Scientist: The starting design is an 84-residue minibinder: MNEEIKITNLDGGSFELQDSDGEPFLIDKDDPEDSVEFYDEESFKRLKRLYKRLKKQGKNNPEIKEQLKILEKLIKALEKKFEQ

Its target is a lipocalin-like domain-containing protein from Psychroflexus: MSCGSSKLIKETEKSFNGEWILKEVTYPDSSGFFDVTLFQTASAACFESSLWKFVANNNRGTVNIYNTDCVTQAHNLVWSVEESSSTSYAYNVILKMGKDEKASKMKEGSRLQIKKISESLMIWDLNVQFQSQPMIVRLNFERN

The two are predicted to dock like this:
């Protein structure tokens, strides 16, 4: 019986509605500096200060990268929220970010764990392999 | 015009559709049907209401003619999903 779970998923998706600024990309369990490419699109540094917009009615969105040290770019998003199989997180966001092809046509997306979602703050954790070691890339959003 | 439907055209071939304070829809101009799987009955009903209001509002406005055609394509696909 997942009627309550489906309702909570839709409510969580509605919490995404609006504009968010990706204020900072951090690496909570690692020290040093890292050159990580996110979403097969751009470096983590390029995504800092990017403007994200989420539309829950039909699970669409956009991201705009304005960082002057990077190529200015805009991408369409397809996204959804799912229950997490993890005992540490209730939900994941599944995200497709269009670069060379439309997000809706992509076969694979990124799965990010929702660490926090509130009225003003949102935090996603992405698990990656860096030099054959697991690493968490943490995306820290603030509502715009 | 406090009941006017807003359309915002975006770079990359999409437009945003909403009434004043309502939650928006973001529609792909080239493949509007790509989002059909994400609609539930409530969002579909909401989209239909916005479409009807936009059609009345923009009856003689050629600037929204393209958006109306795109919405019609999407609505027909959603009708197949929900009103078999």
């Amino acid at each position: 019986m997942s009627c309550g779970s489906s309702k909570l998923i839709k409510e969580t998706e509605k919490s995404f509605n609006g504009e968010w600024i990706l204020k900072e990309v951090t690496y909570p369990d690692s020290s040093g500096f890292f050159d990580v490419t996110l979403f097969q699109t751009a470096s983590a540094a390029c995504f800092e200060s990017s403007l994200w917009k989420f539309v829950a009615n039909n699970n669409r969105g956009t991201v705009n990268i304005y960082n002057t040290d990077c190529v200015t770019q805009a991408h369409n998003l397809v996204w959804s929220v799912e229950e997490s199989s993890s005992t540490s997180y209730a939900y994941n966001v599944i995200l497709k970010m269009g670069k060379d092809e439309k997000a809706s046509k992509m076969k694979e997306g990124s799965r990010l764990q929702i660490k926090k979602i509130s009225e003003s703050l949102m935090i996603w954790d992405l698990n990656v392999q860096f030099q054959s070691q697991p690493m968490i890339v943490r995306l820290n959003f603030e509502r715009n | 015009m406090n009941e006017e439907i807003k359309i915002t055209n975006l770079d990359g071939g999409s437009f945003e559709l909403q009434d004043s304070d309502g939650e928006p829809f973001l529609i792909d101009k080239d493949d509007p049907e790509d989002s059909v799987e994400f609609y539930d009955e409530e969002s579909f009903k909401r989209l239909k209401r916005l479409y009807k209001r936009l059609k009345k509002q923009g009856k003689n406005n050629p600037e929204i003619k393209e958006q109306l055609k795109i919405l019609e394509k999407l609505i027909k696909a959603l009708e197949k999903k929900f009103e078999q």

How does the binder sit?

Colleague: The structures and outcomes here are all computed, not measured. The binder's third strand, including Pro24, Phe25 and Leu26, lies along the target's stretch from Val55 to Gly61. Around it, binder Glu16, Asp28, Asp31 and Asp34 form salt bridges with target Lys53, Lys102, Lys105 and Arg60, respectively. Each round is compared with the parent sequence, meaning the best design so far.

Scientist: Is asparagine in place of Asp34, in the first helix, likely to make the binder stickier?

Colleague: No, likely far less sticky. Asp34 pairs with target Arg60 and hydrogen-bonds to Ser104, whereas the variant has no reliable placement on the target. Asparagine keeps the size but drops the charge, which suggests the charge matters.

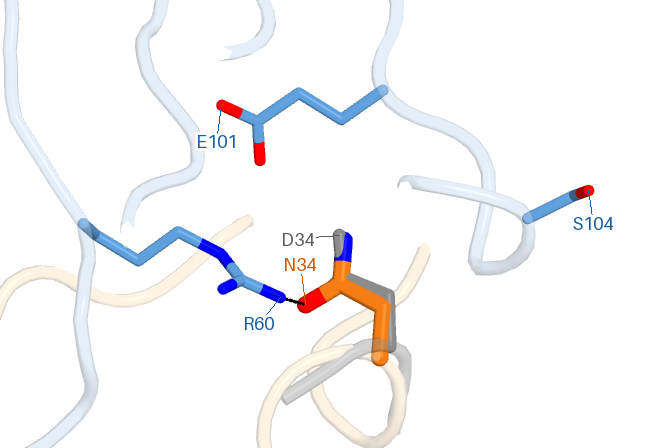
Asparagine in place of binder Asp34, with the old side chain gray, the new one orange, and target Arg60, Glu101 and Ser104 blue. These views use one predicted model apiece and draw its polar contacts as dashes; a bond that most other predictions lack is treated as absent in the text.

Scientist: With isoleucine in place of Asp31, in a binder loop, is binding tightened or loosened?

Colleague: Greatly loosened, by the look of the prediction. Isoleucine cannot reproduce the aspartate's salt bridge to target Lys105, and no convincing complex emerges. A greasy side chain is probably a poor neighbor for that charged patch.

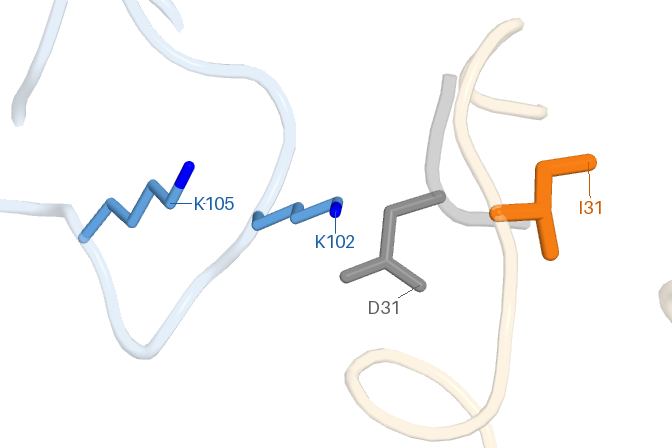
Isoleucine in place of binder Asp31, with target Lys102 and Lys105.

Scientist: Is isoleucine in place of Leu26, on the binder's third strand, predicted to improve on the parent sequence?

Colleague: Yes, an improvement, and it is carried forward. Like leucine, it rests against target Val55, Arg60 and Gly61 and makes a backbone hydrogen bond to Asn58. Elsewhere, binder Asp11 gains a backbone hydrogen bond to target Asn76, and binder Ser43 engages target Asn57, while binder Asp34 loses its backbone bond to Arg60. Isoleucine branches near the backbone and favors strands, so it may steady this one.

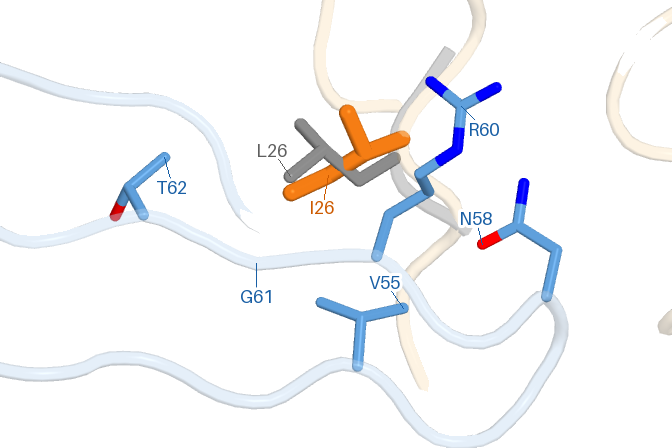
Isoleucine in place of binder Leu26, with target Val55, Asn58, Arg60, Gly61 and Thr62.

Scientist: Are arginine in place of Glu16, on the second strand, and glutamate in place of Asp34 likely to make the binder stickier?

Colleague: No, likely much less sticky. Arginine puts a positive charge beside target Lys53, where there was a salt bridge. The longer Glu34 still pairs with target Arg60 but loses hydrogen bonds to Ser104 and the Ala103 backbone. Binder Phe38 gains a backbone bond to target Lys10, apparently too little compensation. Either swap could be responsible.

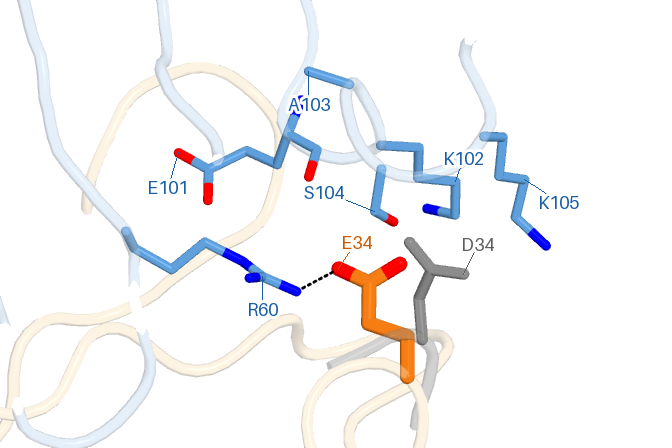
Glutamate in place of binder Asp34, with target Arg60 and Glu101 through Lys105.

Scientist: With serine in place of Glu16 and valine in place of Glu23, on the binder's second and third strands, is binding tightened or loosened?

Colleague: Sharply loosened, as modelled. In the parent sequence, Glu16 pairs with target Lys53, and Glu23 hydrogen-bonds to target Asn17 and Asn57. The variant cannot be placed with confidence. Removing two negative charges may weaken attraction to this lysine-rich site, though their effects cannot be separated.

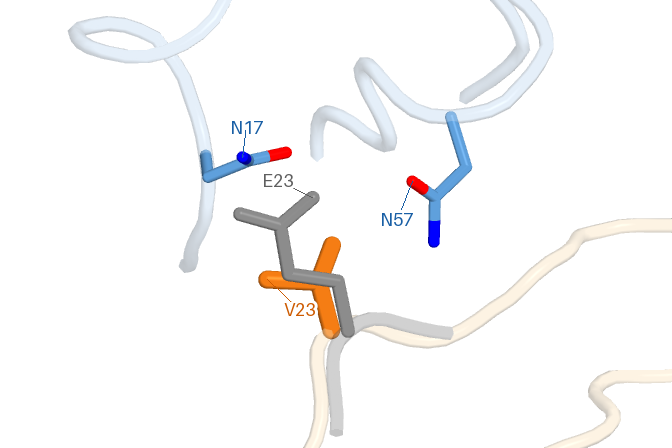
Valine in place of binder Glu23, with target Asn17 and Asn57.

Scientist: Is a binder with histidine in place of Phe25 and aspartate in place of Ser43 predicted to be an improvement?

Colleague: No, a large step backward. Phe25 lies against target Asn57 and Asn58, while Ser43, in the second helix, hydrogen-bonds to the Asn57 backbone. The variant's position is uncertain. Histidine is more polar than phenylalanine, and aspartate lacks serine's hydroxyl, so either might upset the fit to that loop.

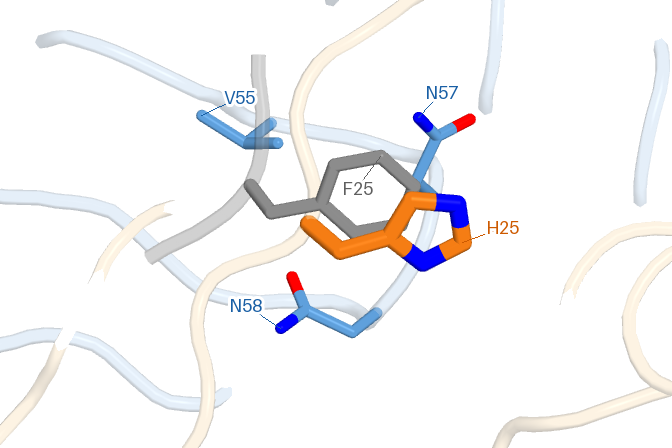
Histidine in place of binder Phe25, with target Val55, Asn57 and Asn58.

Scientist: Is methionine in place of Ser14, on the second strand, likely to make the binder stickier?

Colleague: No, likely about unchanged, so the parent sequence stays. Serine only grazes target Arg60, while methionine reaches far enough to lean on Arg60 and Asp100. Binder Phe25 loses contact with target Asn58, however, which may cancel the gain.

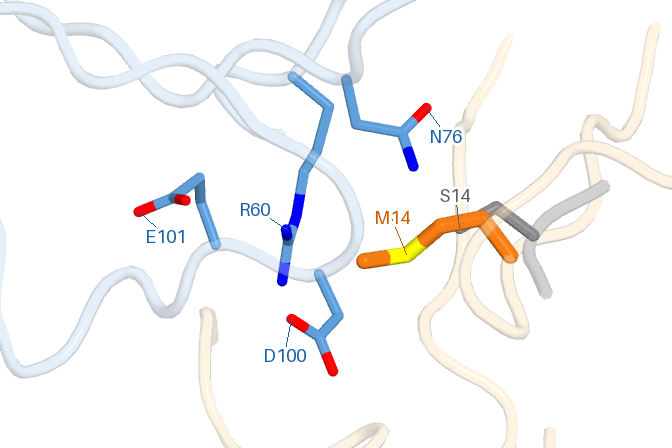
Methionine in place of binder Ser14, with target Arg60, Asn76, Asp100 and Glu101.

Scientist: With leucines in place of the binder's Phe15 and Phe25, is binding tightened or loosened?

Colleague: Loosened a great deal, the prediction says. Phe15, on the second strand, has no consistent contact with the target, whereas Phe25 covers target Asn57 and Asn58. With both rings gone, there is no dependable bound arrangement. This round alone cannot say which loss matters.

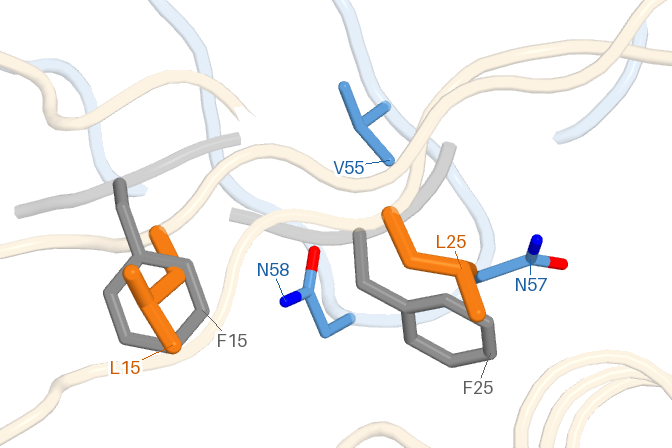
Leucines in place of binder Phe15 and Phe25, with target Val55, Asn57 and Asn58.

Scientist: Is leucine in place of binder Phe25, by itself, predicted to beat the parent sequence?

Colleague: No, it falls far behind, again without a trustworthy placement. This swap is enough to do the damage with Phe15 intact. Leucine is still hydrophobic, so the flat ring is probably what suits target Asn57 and Asn58.

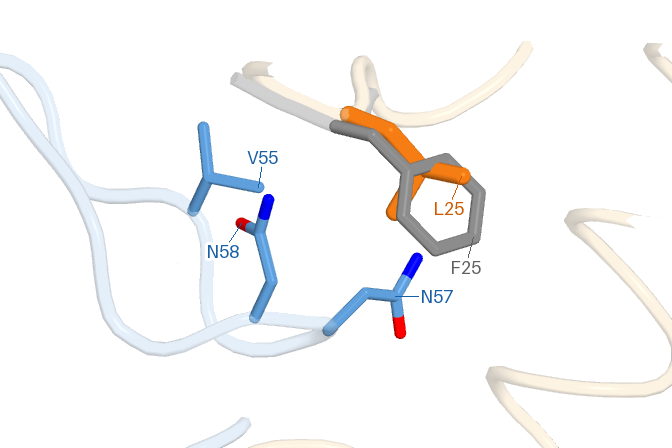
Leucine in place of binder Phe25, with target Val55, Asn57 and Asn58.

Scientist: Are histidine in place of Gly13, in a loop, and asparagine in place of Phe38, in the first helix, likely to make the binder stickier?

Colleague: No, likely less sticky. Glycine has no steady partner, while histidine meets target Asp100, Glu101 and Lys102. But Phe38 spans target Asn58, Asn59, Val78 and Ala103, and asparagine keeps only Asn58. Target Arg60 also trades its salt bridge with binder Asp34 for one with Asp28. Losing the ring may outweigh the histidine's contacts, though neither swap is tested alone.

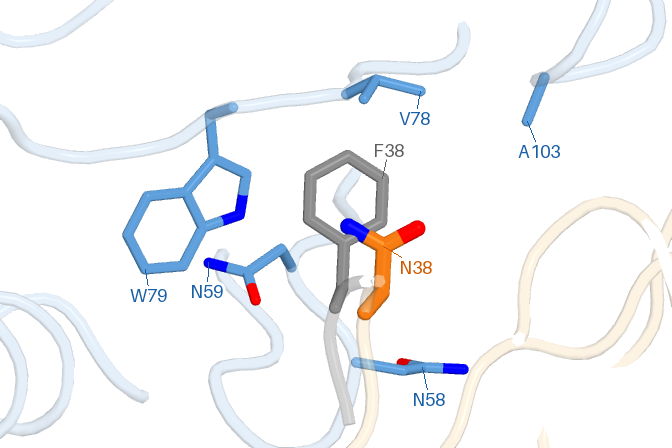
Asparagine in place of binder Phe38, with target Asn58, Asn59, Val78, Trp79 and Ala103.

Scientist: With tyrosine in place of binder Glu16, is binding tightened or loosened?

Colleague: It is expected to be much looser. The salt bridge to target Lys53 gives way to a faint brush with Val55. Binder Asp11 also loses its backbone bond to target Asn76, and binder Asp34 its salt bridge to Arg60. Every variant lacking Glu16 fares poorly, consistent with Lys53 needing an acidic partner.

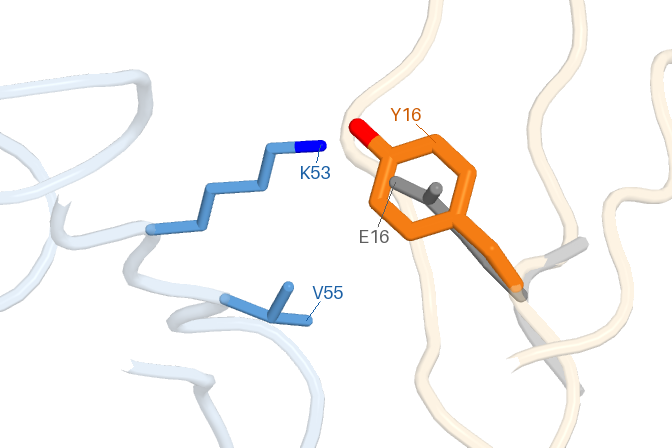
Tyrosine in place of binder Glu16, with target Lys53 and Val55.

Scientist: Are glutamines in place of Glu23 and Pro24, on the binder's third strand, predicted to improve on the parent sequence?

Colleague: Yes, an improvement, and both are kept alongside Ile26. Gln23 gives up the bond to target Asn17 but still hydrogen-bonds to Asn57. Gln24, like proline, touches target Val55 and makes a backbone bond to Asn57. The contacts don't explain the gain. Removing proline might relax the strand, but neither swap can be credited alone.

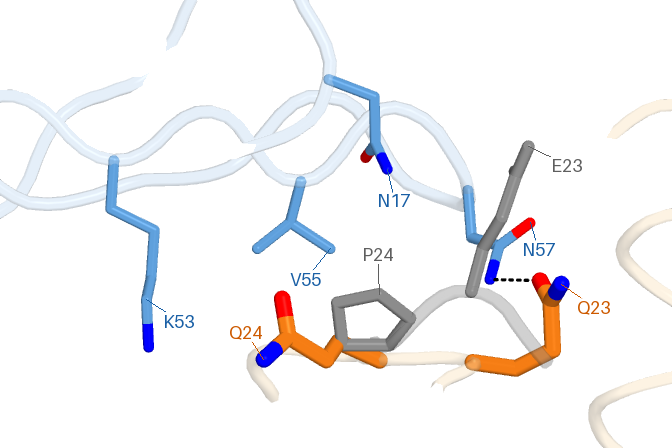
Glutamines in place of binder Glu23 and Pro24, with target Asn17, Lys53, Val55 and Asn57.

Scientist: Are methionine in place of Ser14 and tyrosine in place of Phe38 likely to make this binder stickier?

Colleague: Yes, likely stickier, and both join the parent sequence. Position 14 trades a hydrogen bond to target Arg60 for contact with Asn76. The ring at 38 shifts from target Asn59 and Ala103 to Asn58, Asn59 and Val78. Binder Asp31 regains its salt bridge to target Lys105, while Asp34 loses touch with target Lys102 and Ala103. A ring with a polar tip may suit this partly polar patch. Methionine alone makes little difference in the earlier round, but on a different parent sequence, so the credit stays uncertain.

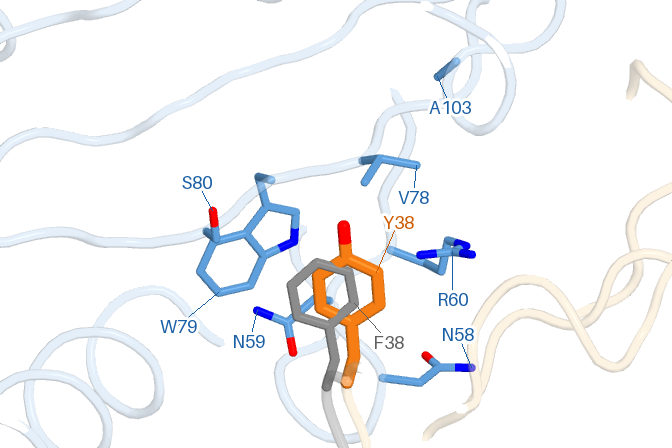
Tyrosine in place of binder Phe38, with target residues including Asn58, Asn59, Val78 and Ala103.

Scientist: With valine in place of Ser35, in the binder's first helix, is binding tightened or loosened?

Colleague: Greatly loosened, going by the prediction. Serine just skims target Asn58 and Arg60, while valine presses on Asn58. Despite some new contacts elsewhere, binder Met14 loses target Asn76, Asp31 its salt bridge to Lys105, and Asp34 its hydrogen bond to Ser104. The added bulk may nudge the helix out of position.

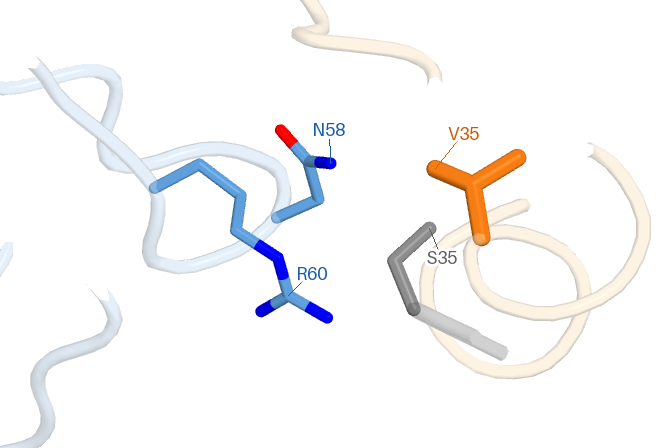
Valine in place of binder Ser35, with target Asn58 and Arg60.

Scientist: Is tryptophan in place of that same Ser35 predicted to be an improvement?

Colleague: No, a long step backward. The ring reaches target Arg60, Val78 and Ala103, but the salt bridges rearrange: binder Asp28 moves from target Lys102 to Arg60, and binder Asp31 from Lys105 to Lys102. Asp34 again loses its hydrogen bond to target Ser104. Both swaps at 35 suggest that extra packing here disturbs the surrounding polar network.

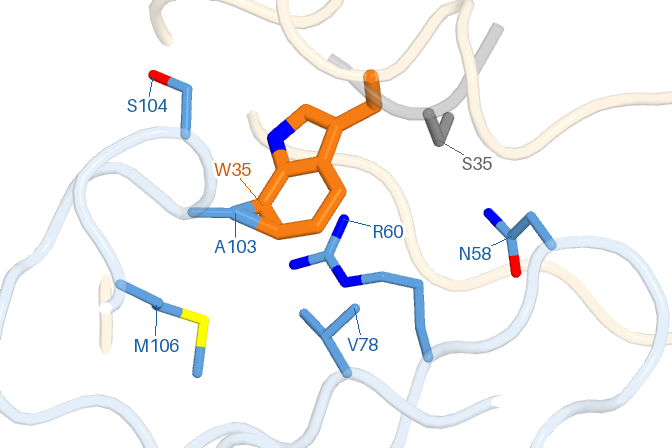
Tryptophan in place of binder Ser35, with target Asn58, Arg60, Val78, Ala103, Ser104 and Met106.

Scientist: Are lysine in place of Asp34 and aspartate in place of Ser43 likely to make the binder stickier?

Colleague: No, likely far less sticky. In the parent sequence, Asp34 holds target Arg60 and Ser104, and Ser43 holds target Asn57. The variant has no credible docked position. Lysine would plausibly repel Arg60, but the swap at 43 may contribute too.

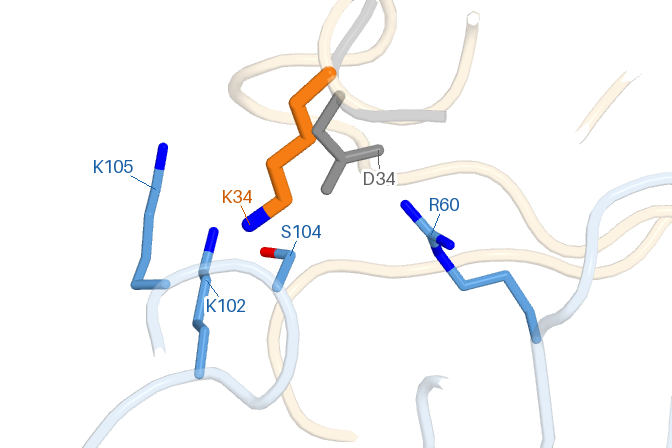
Lysine in place of binder Asp34, laid onto the earlier design's pose, with target Arg60, Lys102, Ser104 and Lys105.

Scientist: Which design comes out best overall?

Colleague: The one carrying Met14, Gln23, Gln24, Ile26 and Tyr38, which is predicted to be far better than the start and has a confidently modelled interface. Its sequence is: MNEEIKITNLDGGMFELQDSDGQQFIIDKDDPEDSVEYYDEESFKRLKRLYKRLKKQGKNNPEIKEQLKILEKLIKALEKKFEQ

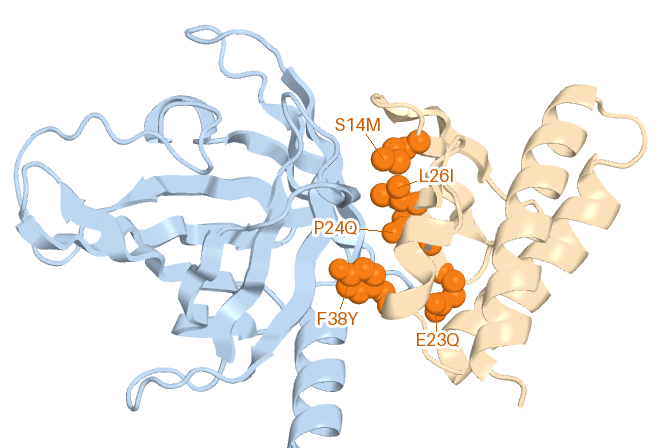
The whole final complex, with the target pale blue, the binder pale orange, and side chains that differ from the start as orange spheres.

Scientist: What does this target want from a binder?

Colleague: The predictions favor a strand that makes backbone hydrogen bonds to target Asn57 and Asn58, with phenylalanine at binder position 25, isoleucine at 26, and the glutamine pair at 23 and 24. They also favor an aromatic ring at 38 against target Asn58, Asn59 and Val78, with tyrosine doing best in the company of Met14.

Around that core, they favor acidic side chains facing the target's positive ones: binder Glu16 for Lys53, Asp31 for Lys105, and Asp34 for Arg60. Serine looks worth keeping at 35, and perhaps at 43, where the evidence comes only from paired swaps. They argue against neutralizing or reversing those charges, giving up the ring at 25, or adding hydrophobic bulk at 35, even when it touches more of the target.